# Reading the binding surface of an E2 ubiquitin-conjugating enzyme

A methionine, oily and flexible, sits on a helix of this E2 ubiquitin-conjugating enzyme, with arginines on one side and a phenylalanine on the other. Facing it is a helical minibinder of 74 residues. All the structures and binding effects that follow are model predictions, and experiments might show something different.

The target sequence: MVVHSCNPRTADPGICPTSDPAKAMSTPARRRLMRDFKRLQEDPPAGVSGAPSENNIMVWNAVIFGPEGTPFEDGTFKLTIEFTEEYPNKPPTVRFVSKMFHPNVYADGSICLDILQNRWSPTYDVSSILTSIQSLLDEPNPNSPANSQAAQLYQENKREYEKRVSAIVEQSWRDC

The starting binder: SSLERTMRFARLLLREAERDQRILRAAGGGTRAEREAVRQWARDALDFVEGEPELRLRPDFYRDVRRRLREVIQ

Folding the sequences together gives this model.
Amino acid sequence: MVVHSCNPRTADPGICPTSDPAKAMSTPARRRLMRDFKRLQEDPPAGVSGAPSENNIMVWNAVIFGPEGTPFEDGTFKLTIEFTEEYPNKPPTVRFVSKMFHPNVYADGSICLDILQNRWSPTYDVSSILTSIQSLLDEPNPNSPANSQAAQLYQENKREYEKRVSAIVEQSWRDC
Amino acid sequence: SSLERTMRFARLLLREAERDQRILRAAGGGTRAEREAVRQWARDALDFVEGEPELRLRPDFYRDVRRRLREVIQ
């Protein structure tokens, strides 16, 4: 029953209908994540991988390998993907766990990428998210800098940019 | 390996089904809708497990996961 006096300011959780029925039951998000996992098995994309954490289907661990022929080559970059019950209608939150140096990646690892924001589509899945991020490594968007130092070096001093990227590539190996 | 990843995923689905059932039982059985939602999760999980042919390469695991999911469904 919906409590007519449901007040988000009340401290008593037994009165507020903020409970998430998805905690205890099958939800569209969880069913979609079953399908996303099956697609990753049947049609694994090159250079990326992802799977749910051991204890929570709504949190995934992922790895993106730096593409050959790019400054990120040989890098092994770990990410987390956090889903809400609004997935796939809303995008998940994706964050690099590995230290990163990239124009469109914030210091906390969050990612400035249009398909994770205003260009999200419910047809995108875990596979397309990871491959889009991998492509972003090679094709920074100069119009949305999340790391101004990386963006400046990318545009004005490619040698120094690549030196800084090489350092985080080497650092990514130590996370193994 | 692909098989180990699939086994971990199957264990996760099972763990969530059994956890949800325990939560409802501790709450006095829950509503009819809540009980059916837990059963539906377990049915969806069973369909996934039965649709993954490589899991049959681990027959004891395969049998145990299916048995426990069916117990949640009943």
């Amino acid at each position: 029953m919906v409590v007519h006096s449901c007040n988000p300011r009340t401290a008593d959780p037994g009165i507020c209908p903020t409970s998430d029925p998805a905690k205890a039951m099958s939800t569209p998000a969880r069913r979609r994540l079953m399908r996303d996992f099956k697609r990753l098995q049947e049609d694994p994309p090159a250079g990326v991988s992802g799977a749910p954490s051991e204890n929570n289907i709504m949190v995934w661990n992922a790895v993106i390998f730096g593409p050959e022929g790019t400054p990120f080559e040989d890098g092994t970059f770990k990410l987390t993907i956090e889903f809400t019950e609004e997935y796939p209608n809303k995008p998940p939150t994706v964050r690099f766990v590995s230290k990163m140096f990239h124009p469109n990646v914030y210091a906390d690892g969050s990612i400035c990428l249009d398909i994770l924001q205003n260009r999200w589509s419910p047809t995108y899945d875990v596979s397309s998210i990871l491959t889009s991020i991998q492509s972003l490594l090679d094709e920074p968007n100069p119009n949305s800098p999340a790391n101004s130092q990386a963006a400046q070096l990318y545009q004005e001093n490619k040698r120094e940019y690549e030196k800084r990227v090489s350092a985080i590539v080497e650092q990514s190996w130590r996370d193994c | 390996s692909s098989l180990e990843r699939t086994m971990r995923f199957a264990r996760l689905l099972l763990r969530e089904a059994e956890r949800d059932q325990r939560i409802l039982r501790a709450a006095g059985g829950g509503t009819r809708a809540e009980r059916e939602a837990v059963r539906q999760w377990a049915r969806d999980a069973l369909d996934f497990v039965e649709g993954e042919p490589e899991l049959r390469l681990r027959p004891d695991f395969y049998r145990d996961v299916r048995r426990r999911l069916r117990e949640v469904i009943q």

That methionine is the target's M34, on a helix that also carries R30, R31, F37, K38 and Q41. Beside it, a target strand containing G50 and P52 leads into a loop running from S53 to I57. The binder's first helix lies across both elements, while its second meets the target around M34. Each candidate is made from the current lead, the best design so far, and compared with it.

## Where the binder meets the strand and loop

Is predicted binding lower or higher after L12→Q + A37→E? Much lower. In the starting design, the binder's L12 rests against the target's P52, N55, N56 and I57, while A37, on the binder's second helix, only grazes the target's M25 and S26. The candidate has no reliable bound arrangement. Putting a polar amide against proline and isoleucine plausibly spoils a hydrophobic fit, but the new glutamate could share the blame.

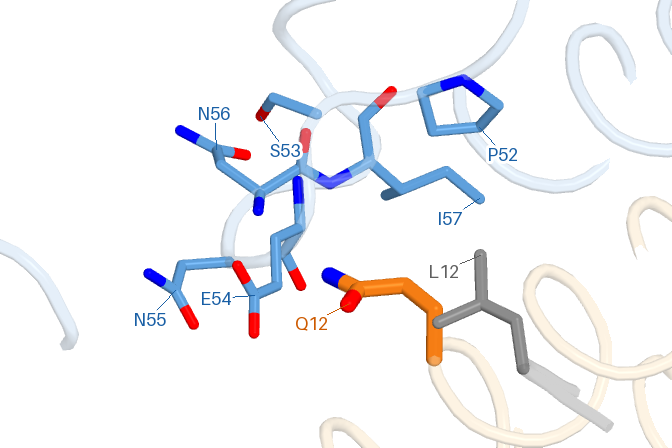
L12→Q beside the target's P52, N55, N56 and I57, with the old side chain in gray, the new one in orange and target residues in blue. Dashes in these pictures mark polar contacts in a single prediction; a bond that most other predictions lack is treated as absent in the text.

Is there any binding benefit from E16→D? None; it is a predicted liability. E16, on the binder's first helix, forms a salt bridge with the target's R30, and both leans on I57 and hydrogen-bonds to its backbone. Aspartate keeps the charge but is one carbon shorter, and it hardly reaches either partner. The binder's R5 and R15 also lose their hydrogen bonds to the target backbone at G50 and E54. Charge, it seems, helps only if the side chain can deliver it.

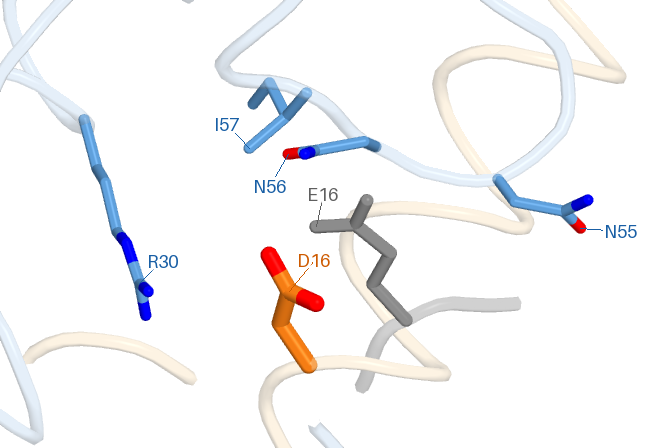
E16→D with the target's R30 and I57.

Does F9→V + E34→M carry a binding penalty? Yes, a large one is predicted. The ring of the binder's F9 reaches from the first helix to the target's M34, F37, P52 and I57, joining helix, strand and loop. The binder's E34, on the second helix, has no lasting contact. With both replaced, the model cannot place the binder with confidence. Valine is probably too small to cover the same surface, though the pairing prevents a firm attribution.

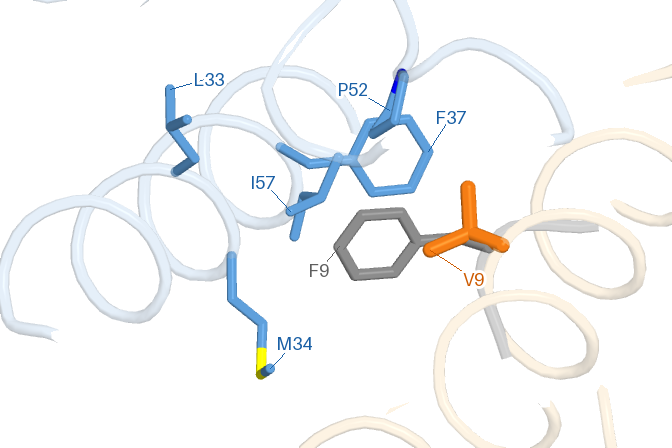
F9→V among the target's M34, F37, P52 and I57.

## Along the length of the first helix

Is this binder improved by A27→Q? It appears so, and by a wide predicted margin. Binder position 27 lies at the far end of the first helix, where neither alanine nor glutamine holds a steady contact with the target. The contacts therefore leave the gain unexplained. An effect on the binder's own shape is conceivable, but only a guess. This candidate becomes the current lead.

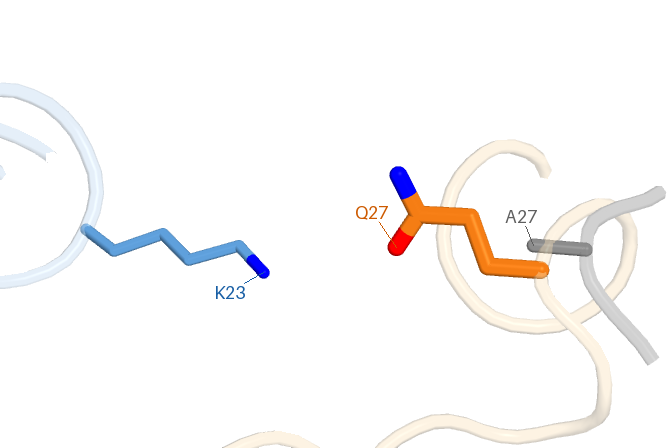
A27→Q with the target's K23.

Is the interaction likely to be reinforced by L12→Y + R15→Y? No, it is likely to be badly undermined. The binder's Y12 gives up leucine's contact with the target's P52, lying instead along E54 through I57 and hydrogen-bonding to the I57 backbone. Y15 loses the arginine's hydrogen bond to the target's E54 backbone and finds no steady replacement.

The whole binder shifts. Its R8 gains a salt bridge to the target's E54, and its F9 moves onto E54 and off M34. The hydrogen bonds from binder R5 to target G50 and from binder T6 to target Q41 disappear. New contacts, then, can accompany a poorer design when they displace established ones.

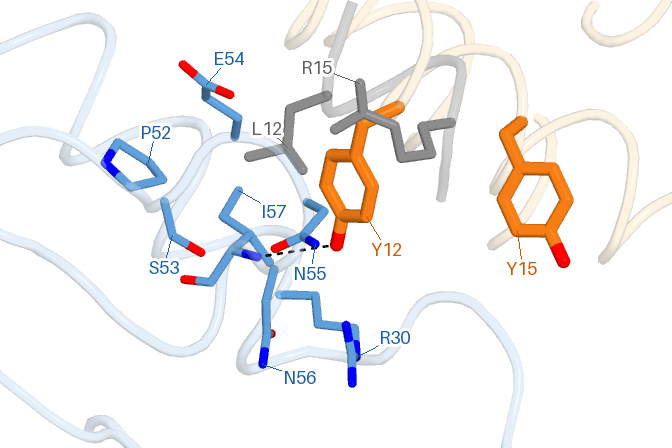
L12→Y + R15→Y with the target's R30 and the stretch from P52 to I57.

Does T6→L + R66→A weaken or strengthen the binder's grip? It strengthens it, according to the prediction. Near the start of the binder's first helix, T6 hydrogen-bonds to the target's Q41, and leucine trades that bond for packing against the same residue. An exposed hydrogen bond competes with water and may be worth little, and leucine also suits a helix better than threonine. Binder position 66, on the fourth helix, has no steady target contact before or after. The credit cannot be divided, and both substitutions join the current lead.

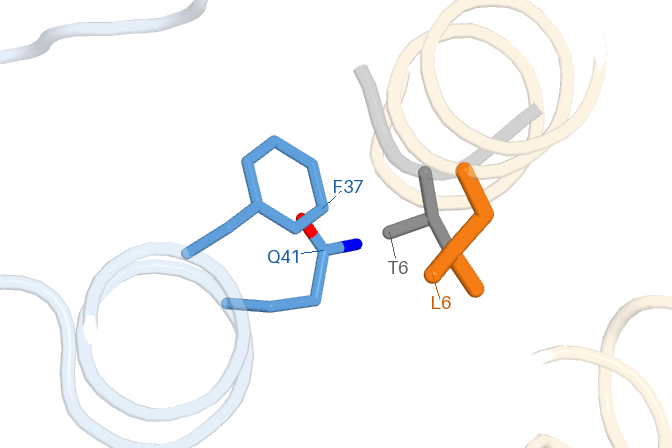
T6→L beside the target's F37 and Q41.

## The surface around the target's I57

Is modelled binding lower or higher after E16→W + A37→I? Lower. Tryptophan at binder position 16 lies against the target's R30, N56 and I57, but the glutamate's salt bridge and backbone hydrogen bond are gone. The binder's A37 by now rests on the target's M25, and isoleucine does the same. Elsewhere, binder W41 gains contact with target T27, while binder D44 leaves target M34. The likeliest reading is that bulk cannot replace glutamate's polar interactions, although the isoleucine may contribute.

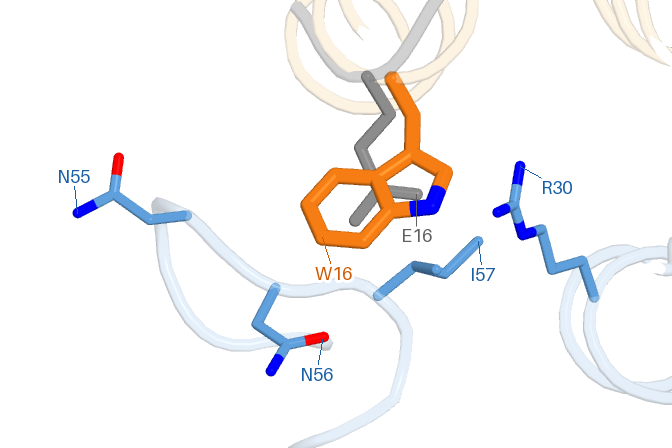
E16→W with the target's R30, N56 and I57.

Does L12→W bring any binding benefit? None; the model makes it a severe liability. In place of the binder leucine that fits against the target's P52 and N55 through I57 comes the largest side chain of all, and no dependable complex emerges. With only one substitution, the responsibility is clear. Presumably the rigid double ring cannot fit where the helix meets the loop.

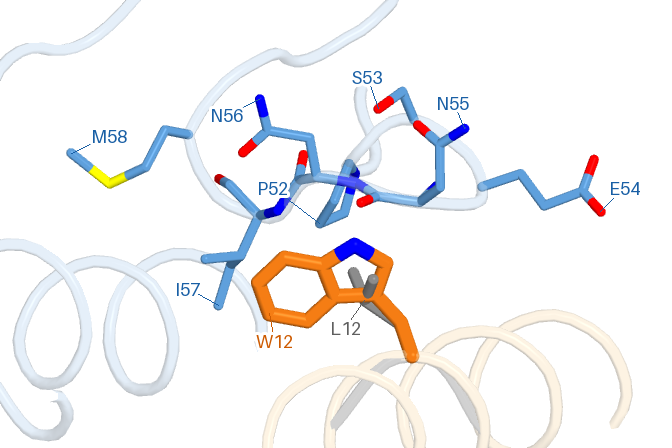
L12→W laid onto the earlier design's pose, with the target's P52 through M58.

Is there a binding penalty from L12→M? Yes, a heavy one is predicted. Methionine at binder position 12 still touches the target's P52 and I57, but loses N55 and N56. A salt bridge that the current lead makes between binder D20 and target R30 also goes. Methionine is hydrophobic and close to leucine in size, yet unbranched and more flexible, which suggests that this spot selects for shape as well.

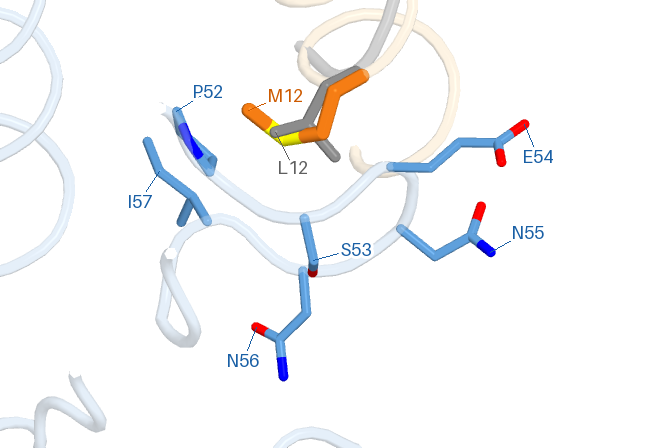
L12→M beside the target's P52, N55, N56 and I57.

## The target's helix and its neighbors

Is the binder improved by A45→S + E71→A? It appears so; predicted binding rises. On the binder's second helix, serine merely brushes the target's M34, just as alanine does. Binder position 71, on the fourth helix, makes no steady target contact in either form. The binder's R15 gains packing against the target's N55, but that is some way from both substitutions, and the contacts offer no clear cause. Both are carried into the current lead.

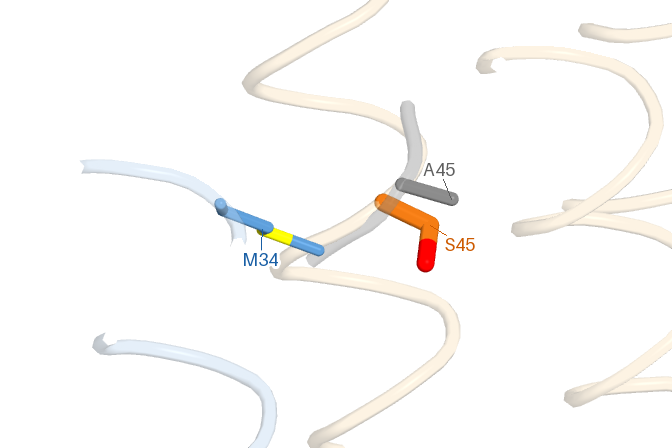
A45→S next to the target's M34.

Is F9→Y + R15→L likely to reinforce the interaction? No, it is expected to undermine it severely. The binder's F9 sits among the target's M34, F37, P52 and I57, and its R15 lies on the target's N55. After the substitutions, the model settles on no convincing placement. Tyrosine adds a hydroxyl that may find neither room nor a partner in such oily surroundings, while leucine lacks arginine's reach and polarity. Either could matter.

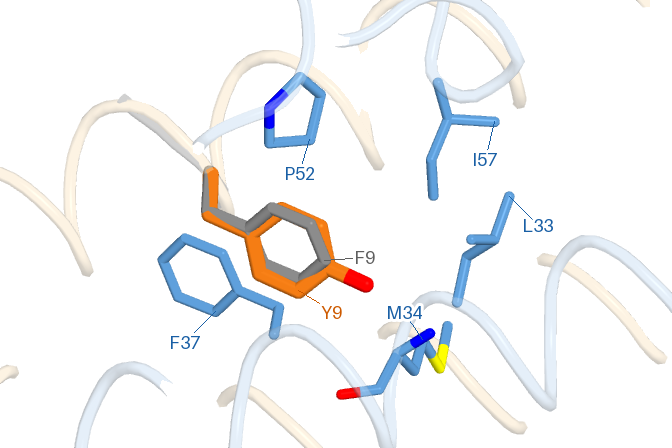
F9→Y laid onto the earlier design's pose, with the target's L33, M34, F37, P52 and I57.

Does L6→D + D20→Q loosen or tighten the grip? It loosens it sharply in the model, leaving no trustworthy bound structure. The current lead uses L6 to pack against the target's Q41 and, further along the first helix, D20 to pair with the target's R30. Aspartate offers little nonpolar surface, and neutral glutamine cannot form a salt bridge. Both ends of the helix's contact with the target are probably disturbed, in unknown proportions.

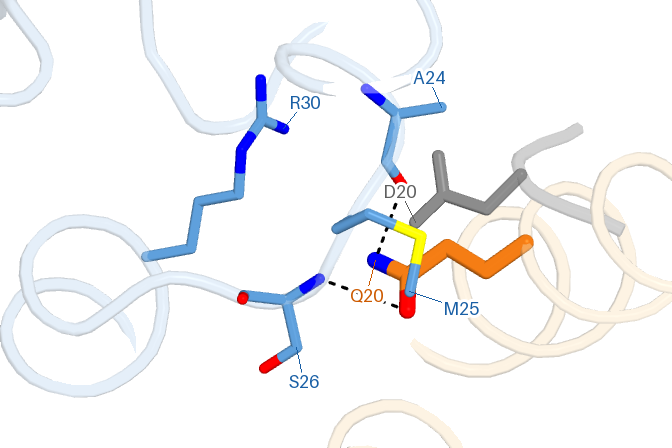
D20→Q with the target's M25, S26 and R30.

## The loop and the hydrophobic patch beside it

Is computed binding lower or higher after L12→Y alone? Far lower. The binder's leucine contacts with the target's P52, N55, N56 and I57 give way to a complex too uncertain to interpret. Tyrosine has appeared here before, together with R15→Y. In the current lead it is enough by itself to do the damage, perhaps because the long, flat ring crowds the loop.

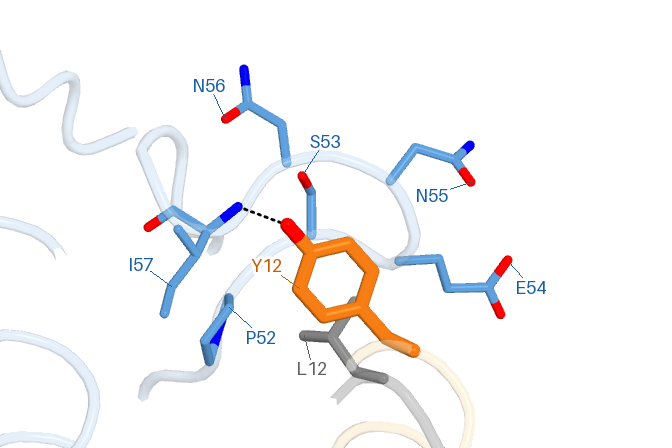
L12→Y with the target's P52 through I57.

Is any binding benefit expected from E16→S + S45→K? None; the pair is a major liability, and no credible bound arrangement remains. Serine at binder position 16 is uncharged and probably too short to keep glutamate's links to the target's R30 and I57. Lysine puts a long, charged chain where the binder's S45 only skims the target's M34. The two are not separated, but the result agrees with the other replacements of E16.

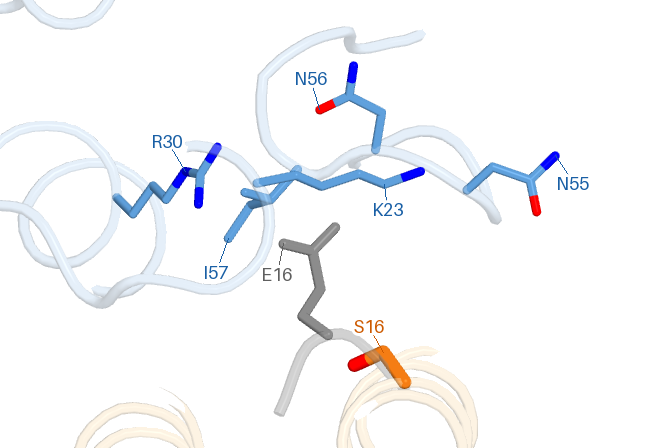
E16→S with the target's R30, N55, N56 and I57.

Does L12→F incur a binding penalty? Yes, a steep predicted one. Phenylalanine is as nonpolar as the binder leucine it replaces against the target's P52 and loop, yet the model finds no secure way to dock it. Tyrosine's hydroxyl is therefore unlikely to be the whole problem. Taken with glutamine, methionine and tryptophan, this points to a surface suited to leucine's compact, branched, nonpolar form.

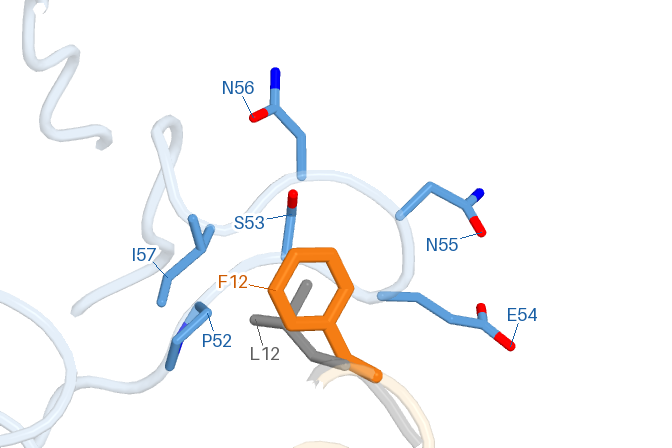
L12→F beside the target's P52, N55, N56 and I57.

Is the binder improved by A26→Y + F48→S? It appears not; predicted binding worsens greatly, and the binder's position becomes uncertain. The binder's A26, late in the first helix, has no steady target contact, whereas F48 on the second helix covers the target's M34 and F37. Serine would leave much of that hydrophobic surface bare. This is the readier explanation, although tyrosine could also disturb the binder's fold.

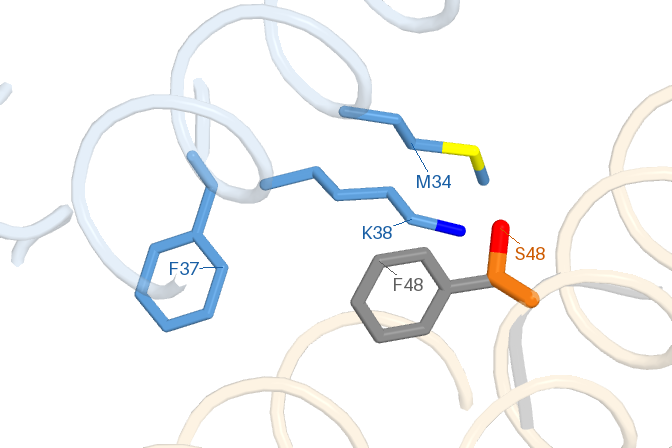
F48→S laid onto the earlier design's pose, with the target's M34, F37 and K38.

## What this surface asks of a binder

The best design overall carries T6→L + A27→Q + A45→S + R66→A + E71→A. It is predicted to bind far better than the start, with a confidently modelled interface.

Its sequence: SSLERLMRFARLLLREAERDQRILRAQGGGTRAEREAVRQWARDSLDFVEGEPELRLRPDFYRDVARRLRAVIQ

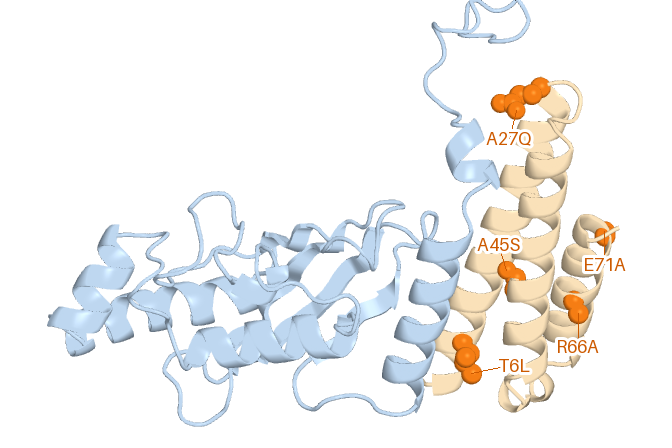
The final complex, with the target in pale blue, the binder in pale orange and the side chains that differ from the start as orange spheres.

The predictions favor a hydrophobic center over the target's M34, F37, P52 and I57. The binder supplies it with phenylalanines at 9 and 48, changed only in paired substitutions, and with L13 and W41, which go untested. The clearest preference is for leucine at binder position 12, against the target's P52 and loop.

Around that center, the predictions favor acidic side chains that can reach the target's basic ones. Binder E16 has the length to engage both R30 and the I57 backbone. Binder D20 also pairs with R30, while D44 meets the target's R31 and E52 its K38. At the edges, the binder's S2, R5 and L6 gather around the target's Q41, R5 bonds to the G50 backbone, and R15 rests on N55. Glutamine is favored at binder position 27, for reasons the contacts do not reveal.

The models argue against aromatic rings or methionine at binder position 12 and against shortening E16. Less conclusively, they disfavor removing the charge at 16 or 20, and putting small or polar side chains at 9 or 48.